The starting design was a nanobody that sat against a peptidyl-prolyl cis-trans isomerase from a Gemmatimonadota bacterium, leading with CDR3 and drawing support from CDR2 and CDR1. All structures and binding outcomes described here were predicted by computer rather than measured.

Target sequence: MEFDATLDLDGPDLVRLDSGLRYLVLGEGTGEPAASGDQVEIRYTGWLTDGREFDSGSFPFALGGGGVIAGFDQGVEGMKVGERRTIVIPPELGYGETGAAGGLIPPGATLVFGIELTRITR

Starting nanobody: QVQLQESGGGLVQPGGSLRLSCAASGFTSSIKYMGWFRQAPGKEREFVAASNPFLGTTNYADSVKGRFTISTDNAKNTVYLQMNSLNSGDTAVYYCAAGVHIPYVPDRPEGYAYWGQGTQVTVSS

Co-folded model of the target and the binder:
């Protein structure tokens, strides 16, 4: 996935949850939406707001199970298989103020992920 | 693709210290963070400590804060666990683990793709 430098991360096109998570649907999926308790598999790329990539990959997790940062759980809930989103994770739903000045992800960082839901197992 | 080897376990008296080491080999460029877990007989594997150089953070279980220190030697692909003020509750097999995906939280075992075979720590008077 590629970082979209033209997207206004605080703009009106994003859906905003009460938690502060924001997301934009880039491609629709099909079937039943992912719900808490489902096993999901996600393809992802993660960037800082300046477009530096910090991680990419594909991995499974239990949605709502506490095994991933909270913004990832919230950003995946309701996705259908094949759906693609940009999610914008504020620090309180990501890594917070933790970290050192020399870390790749600085304290208080907002994170941008491009995600695709590839599988739901119920 | 990644192999982990723990060392430094043994028998120690209460109040004593041990230093565990874990050397990583293979495709170590895939590793994003490393951690220590432990398992006492009849209990589930529990989180001890983790180091994430991407975040520049360390995390500790409450039961070991102030007594244990995780550190790394990136030149040797090695993580250490300095264990001070040991008590009988610290008796367990200690496992080194490596994670490869940053969105996993560091204090859950499902966030770790690679595991060592473990080293026994026994705290006994």
């Amino acid at each position: 996935m590629e970082f979209d430098a033209t997207l206004d991360l605080d703009g009106p096109d994003l859906v905003r949850l009460d938690s502060g998570l924001r997301y934009l649907v880039l491609g629709e999926g099909t079937g039943e939406p992912a719900a808490s308790g489902d096993q999901v598999e996600i393809r992802y790329t993660g960037w800082l707001t300046d477009g530096r990539e910090f991680d990419s990959g594909s991995f499974p997790f239990a949605l709502g199970g506490g095994g991933v940062i909270a913004g990832f759980d919230q950003g995946v809930e309701g996705m259908k298989v094949g759906e693609r989103r940009t999610i914008v994770i504020p620090p309180e739903l990501g890594y917070g103020e933790t970290g050192a000045a020399g870390g790749l992800i600085p304290p208080g960082a907002t994170l941008v992920f491009g995600i695709e839901l590839t599988r739901i197992t119920r | 693709q990644v192999q982990l080897q723990e060392s430094g376990g043994g028998l120690v008296q209460p109040g004593g210290s041990l230093r565990l080491s874990c050397a990583a080999s293979g495709f170590t460029s895939s590793i994003k963070y490393m951690g220590w877990f432990r398992q006492a007989p009849g209990k589930e594997r529990e989180f001890v400590a983790a180091s994430n150089p991407f975040l520049g953070t360390t995390n500790y279980a409450d039961s070991v804060k102030g007594r244990f220190t995780i550190s790394t030697d990136n030149a040797k692909n090695t993580v250490y666990l300095q264990m001070n003020s040991l008590n009988s509750g610290d008796t367990a097999v200690y496992y080194c683990a490596a994670g490869v995906h940053i969105p996993y939280v560091p204090d859950r075992p499902e966030g770790y793709a690679y595991w060592g075979q473990g080293t026994q720590v026994t705290v006994s008077s």

Numbering is sequential along each chain and follows no antibody scheme. In CDR3, Pro103 nestled among the target's aromatic Tyr44, Phe59, Phe72 and Phe113. Before it, His101 hydrogen-bonded to target Tyr44, and the Ile102 backbone to target Asp55 and Tyr95. After it, Tyr104 lay against target Phe59, while Val105 and Arg108 met the target loop running from Gly65 to Ile69. In CDR2, Phe54, Leu55 and Thr57 engaged the target between Tyr95 and Ile105, and Lys32 of CDR1 formed a salt bridge with target Asp55.

The first trial, V105Q in CDR3, was predicted to diminish binding sharply. Valine had rested against target Gly67 and Val68, with a backbone hydrogen bond to Gly67. The variant could not be placed reliably, so its contacts were unknown, but a polar amide was probably a poor match for this nonpolar patch.

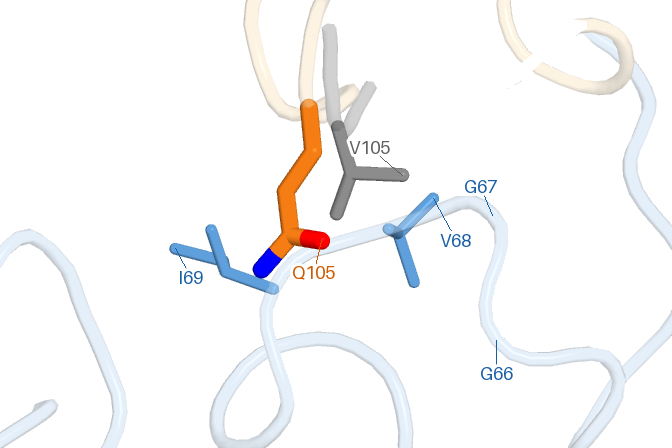
V105Q beside target Gly67, Val68 and Ile69, with the old side chain gray, the new one orange and target residues blue. These views use one predicted model apiece and draw its polar contacts as dashes; some don't hold up in repeat predictions, and the text doesn't count them.

Trial 2 combined Y104F+V105L in CDR3 and ranked better, becoming the incumbent. Without its hydroxyl, position 104 gave up a hydrogen bond to the target's Pro60 backbone, but the ring now touched target Phe61 and Val68 as well as Phe59. Leu105 kept valine's contacts and also reached target Ile69. Broader hydrophobic contact plausibly explained the gain, though neither swap could be credited alone.

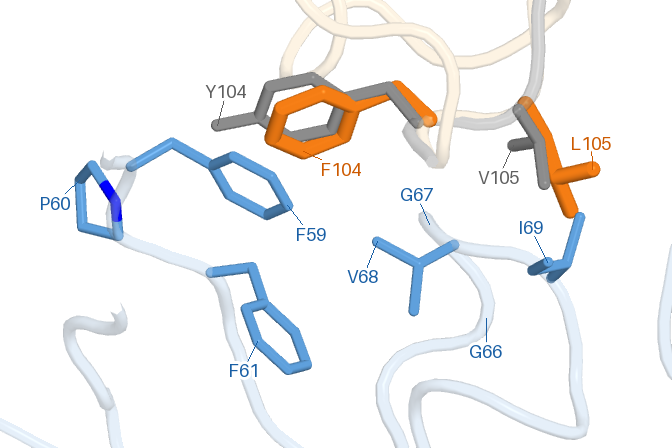
Y104F+V105L with target Phe59 to Phe61 and Gly66 to Ile69.

With F104V in trial 3, computed binding went down. Valine retained target Phe59 but lost Phe61 and Val68, suggesting that it was too short to span the surface the ring had covered.

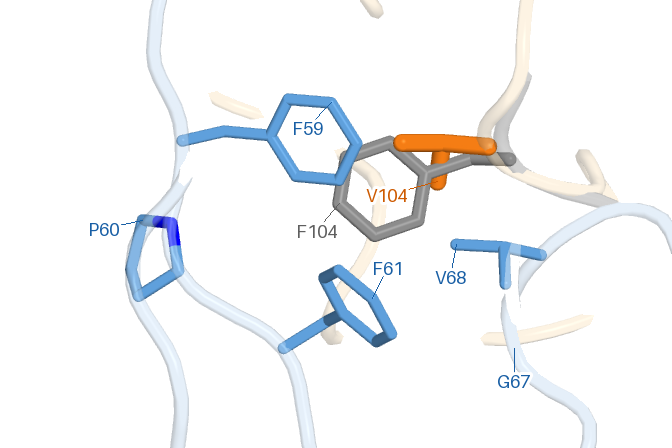
F104V near target Phe59, Phe61 and Val68.

Trial 4, V100N+P103N in CDR3, ranked far worse. Val100 had only grazed target Asp55, whereas Pro103 had occupied the aromatic pocket and made a backbone hydrogen bond with target Ile69. No dependable pose emerged. Putting a polar residue in that pocket seemed the likelier cause, but the two swaps were not separated.

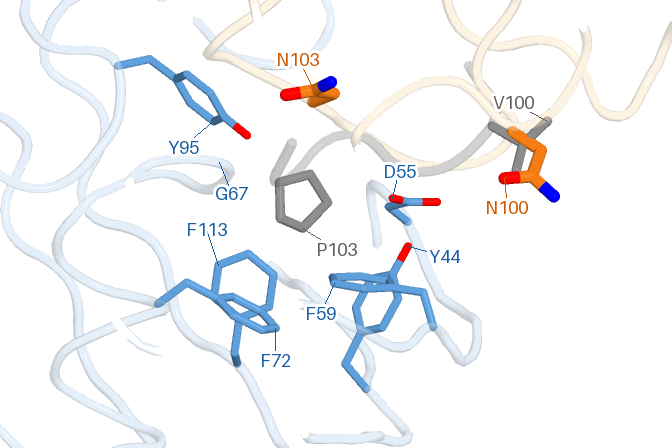
V100N+P103N laid onto the earlier design's pose, with target Tyr44, Asp55, Phe59, Phe72 and Phe113.

The modelled interaction became much weaker with H101M in trial 5. This CDR3 histidine had hydrogen-bonded to target Tyr44 and the Ser58 backbone while lying against Tyr44, Gly57 and Phe59. The variant's position on the target was uncertain, perhaps because methionine offered neither a flat ring nor comparable hydrogen bonding.

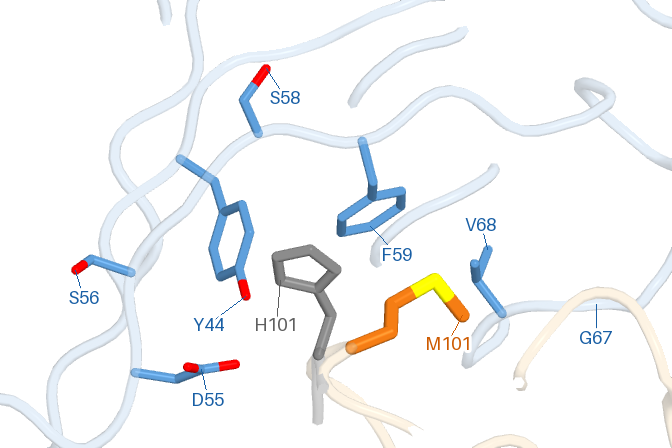
H101M among target Tyr44, Ser58 and Phe59.

In trial 6, I102T in CDR3 was expected to enhance affinity, and it was carried forward. Threonine kept the backbone hydrogen bonds to target Asp55 and Tyr95, and traded packing against Tyr95 for a side-chain hydrogen bond to Asp55. A hydroxyl presumably suited the neighboring carboxylate better than a hydrocarbon did. The binder's Phe54 also settled against target Tyr95 and Ile105, recovering a backbone bond to Ile105 lost in trial 2.

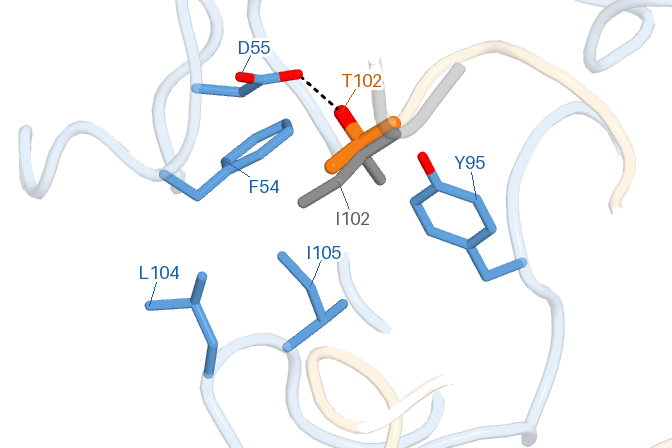
I102T with target Phe54, Asp55 and Tyr95.

Trial 7 introduced P103L, and computed binding fell steeply. Proline had fitted among the target's aromatic rings, while the leucine variant had no trustworthy placement. Since leucine is also hydrophobic, the result suggested a need for proline's compact shape or its restraint on the CDR3 backbone.

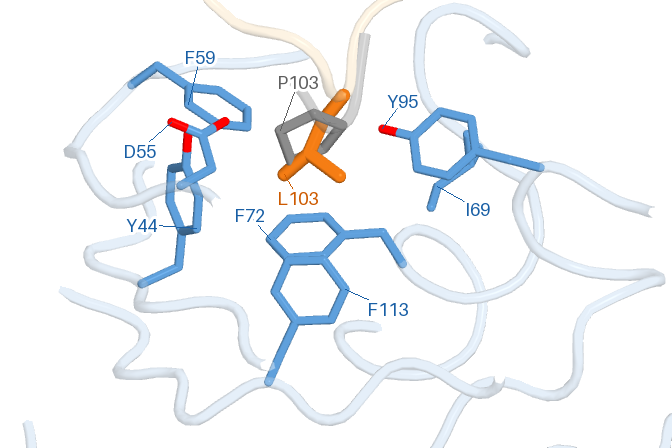
P103L amid target Tyr44, Phe59, Phe72 and Phe113.

L55D+T102I, spanning CDR2 and CDR3 in trial 8, was predicted to diminish binding greatly. The binder's Leu55 had touched target Tyr95, Gly99 and Ile105 and made a backbone bond to Ala100; aspartate there held no lasting contact. Restoring Ile102 removed the side-chain bond to target Asp55, and the binder's Phe54 lost what it had gained in trial 6. The reversal probably accounted for part of the drop, and a charge facing a nonpolar surface may have added to it.

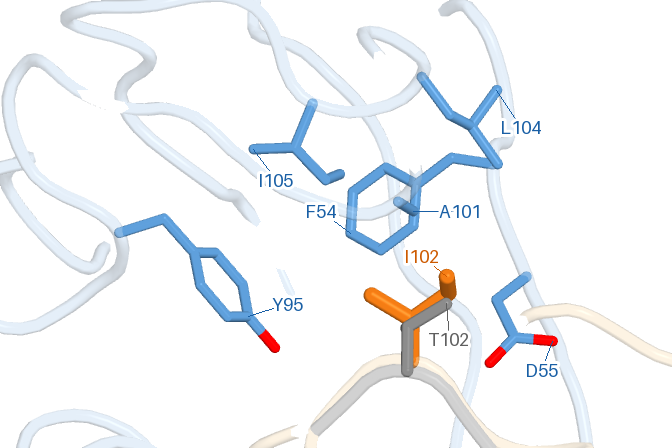
T102I beside target Phe54, Asp55, Tyr95 and Ile105.

Trial 9, F104W, ranked far below the incumbent. Phenylalanine had fitted against target Phe59, Phe61 and Val68, and no convincing pose was found with tryptophan. The larger ring system may have been too bulky for that space.

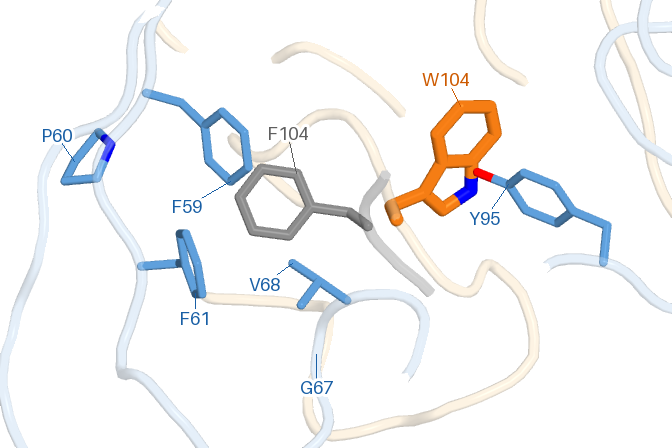
F104W with target Phe59, Phe61 and Val68.

R108Y in trial 10 left computed binding about level, so the incumbent stayed. This CDR3 arginine had hydrogen-bonded to the backbone of target Gly65 and Gly66, whereas tyrosine leaned on Gly67. The binder's Thr102 gained a hydrogen bond to target Tyr95, while its Phe54, Leu55 and Phe104 each lost some contact. The changes apparently offset one another.

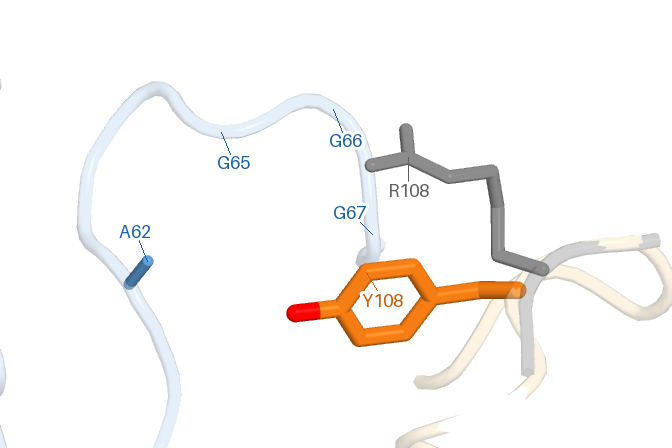
R108Y alongside target Gly65, Gly66 and Gly67.

Trial 11 placed P53W in CDR2, and the modelled interaction grew stronger, making this the incumbent. Neither proline nor tryptophan touched the target consistently, and the only new contact was between the binder's Thr102 and target Phe54. The contacts did not explain the gain well; an indirect effect on loop shape was possible.

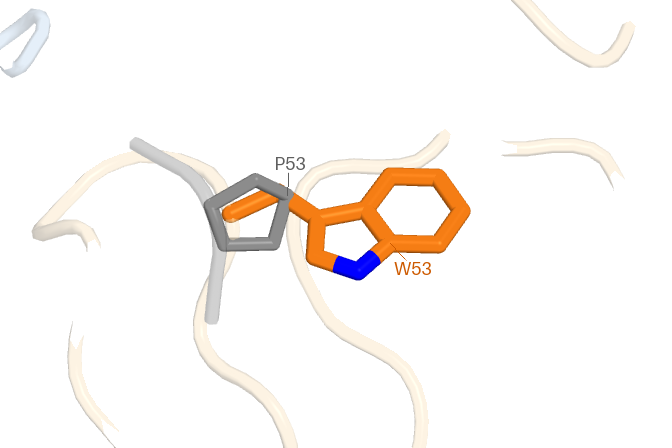
P53W, with no target residue near enough to be drawn.

K32G in CDR1, trial 12, was expected to reduce affinity substantially. Glycine lost the salt bridge to target Asp55. The binder's Phe54 also exchanged its packing against target Tyr95 and Ile105 for contact with Asp55, and binder His101 lost its bond to target Ser58. Lysine therefore seemed to supply both a complementary charge and support for the surrounding interface.

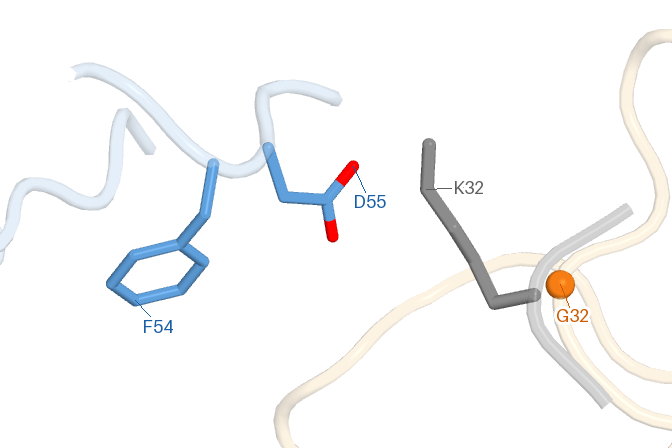
K32G near target Phe54 and Asp55.

In trial 13, K32N ranked worse than the incumbent. Asparagine only brushed target Asp55, and the binder's Thr102 lost contact with target Phe54. The penalty was smaller than with glycine, but a short, neutral side chain apparently could not replace the salt bridge.

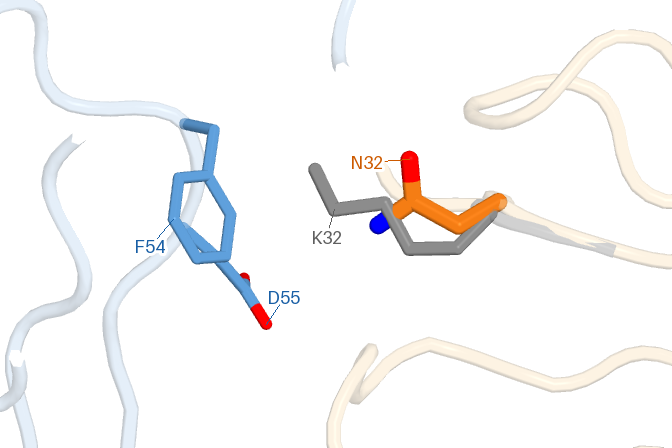
K32N near target Phe54 and Asp55.

Trial 14 applied P103L to the incumbent that now carried Trp53, and computed binding dropped sharply. As in trial 7, proline's seat in the aromatic pocket gave way to an unresolved pose, so the CDR2 change had not made leucine acceptable.

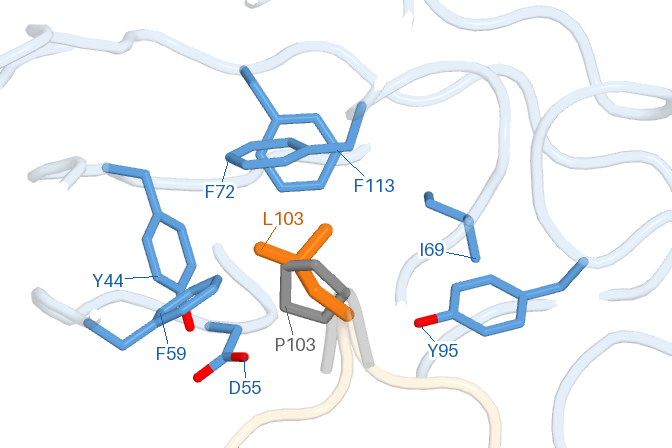
P103L with target Tyr44, Phe59, Ile69, Phe72 and Phe113.

With L105S in trial 15, the modelled interaction weakened greatly. Serine preserved the backbone bond to target Gly67 but lost leucine's packing against Gly67, Val68 and Ile69, and binder His101 lost its bond to target Ser58. Together with V105Q, this pointed to a need for a nonpolar side chain at position 105.

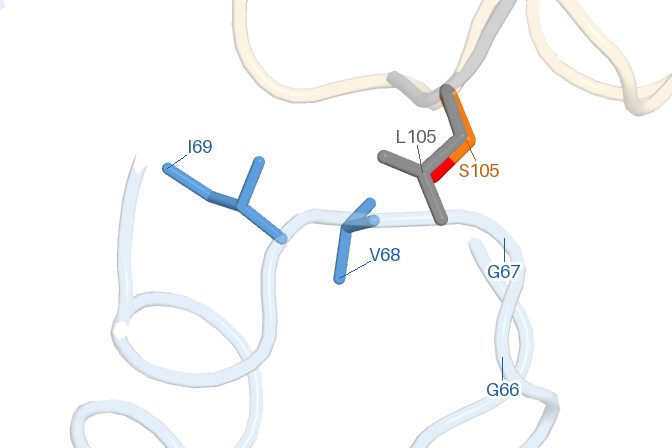
L105S beside target Gly67, Val68 and Ile69.

Trial 16, F104S, was predicted to diminish binding severely. Phenylalanine's packing was replaced by faint contact with target Phe59, Gly67 and Val68, and CDR2 lost backbone bonds to target Ala100 and Ile105. Being both small and polar, serine probably covered this hydrophobic surface even less well than valine had.

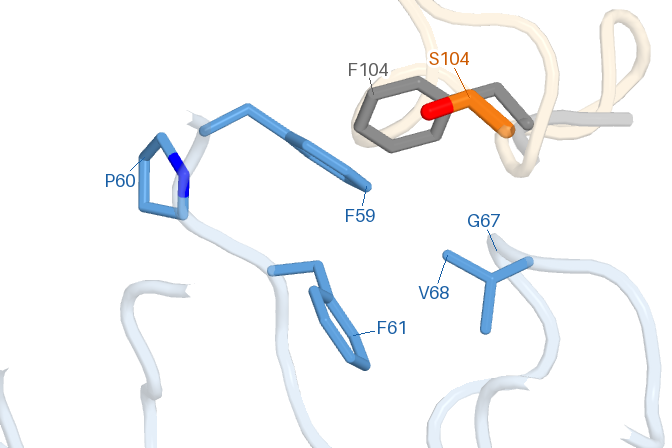
F104S with target Phe59, Phe61, Gly67 and Val68.

The best design overall came from trial 11 and carried P53W+I102T+Y104F+V105L. It ranked far better than the starting nanobody, and its interface was predicted with confidence.

Final nanobody: QVQLQESGGGLVQPGGSLRLSCAASGFTSSIKYMGWFRQAPGKEREFVAASNWFLGTTNYADSVKGRFTISTDNAKNTVYLQMNSLNSGDTAVYYCAAGVHTPFLPDRPEGYAYWGQGTQVTVSS

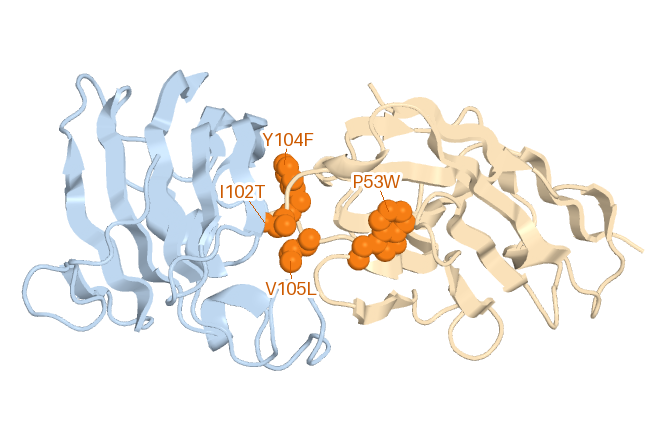
The whole final complex, with the target pale blue, the binder pale orange and side chains that differ from the start as orange spheres.

The predictions favored a binder whose CDR3 residues 101 to 105 carried the interface. Its polar side needed His101 for hydrogen bonds to target Tyr44 and Ser58, and did best with Thr102 joining the positively charged Lys32 around target Asp55. Its nonpolar side called for compact Pro103 in the aromatic pocket, a phenyl ring at 104 across target Phe59, Phe61 and Val68, and an aliphatic residue such as leucine at 105. In CDR2, hydrophobic Phe54 and Leu55 covered target Tyr95 and Ile105, and Trp53 was favored for reasons that remained unclear. Binder position 108 accepted either arginine or tyrosine.

The predictions argued against replacing the binder's His101 or Pro103, removing the charge at 32, putting polar side chains at 104 or 105, or going much smaller or larger than phenylalanine at 104. An acidic residue at binder position 55 also looked unfavorable, although it was tried only alongside another swap.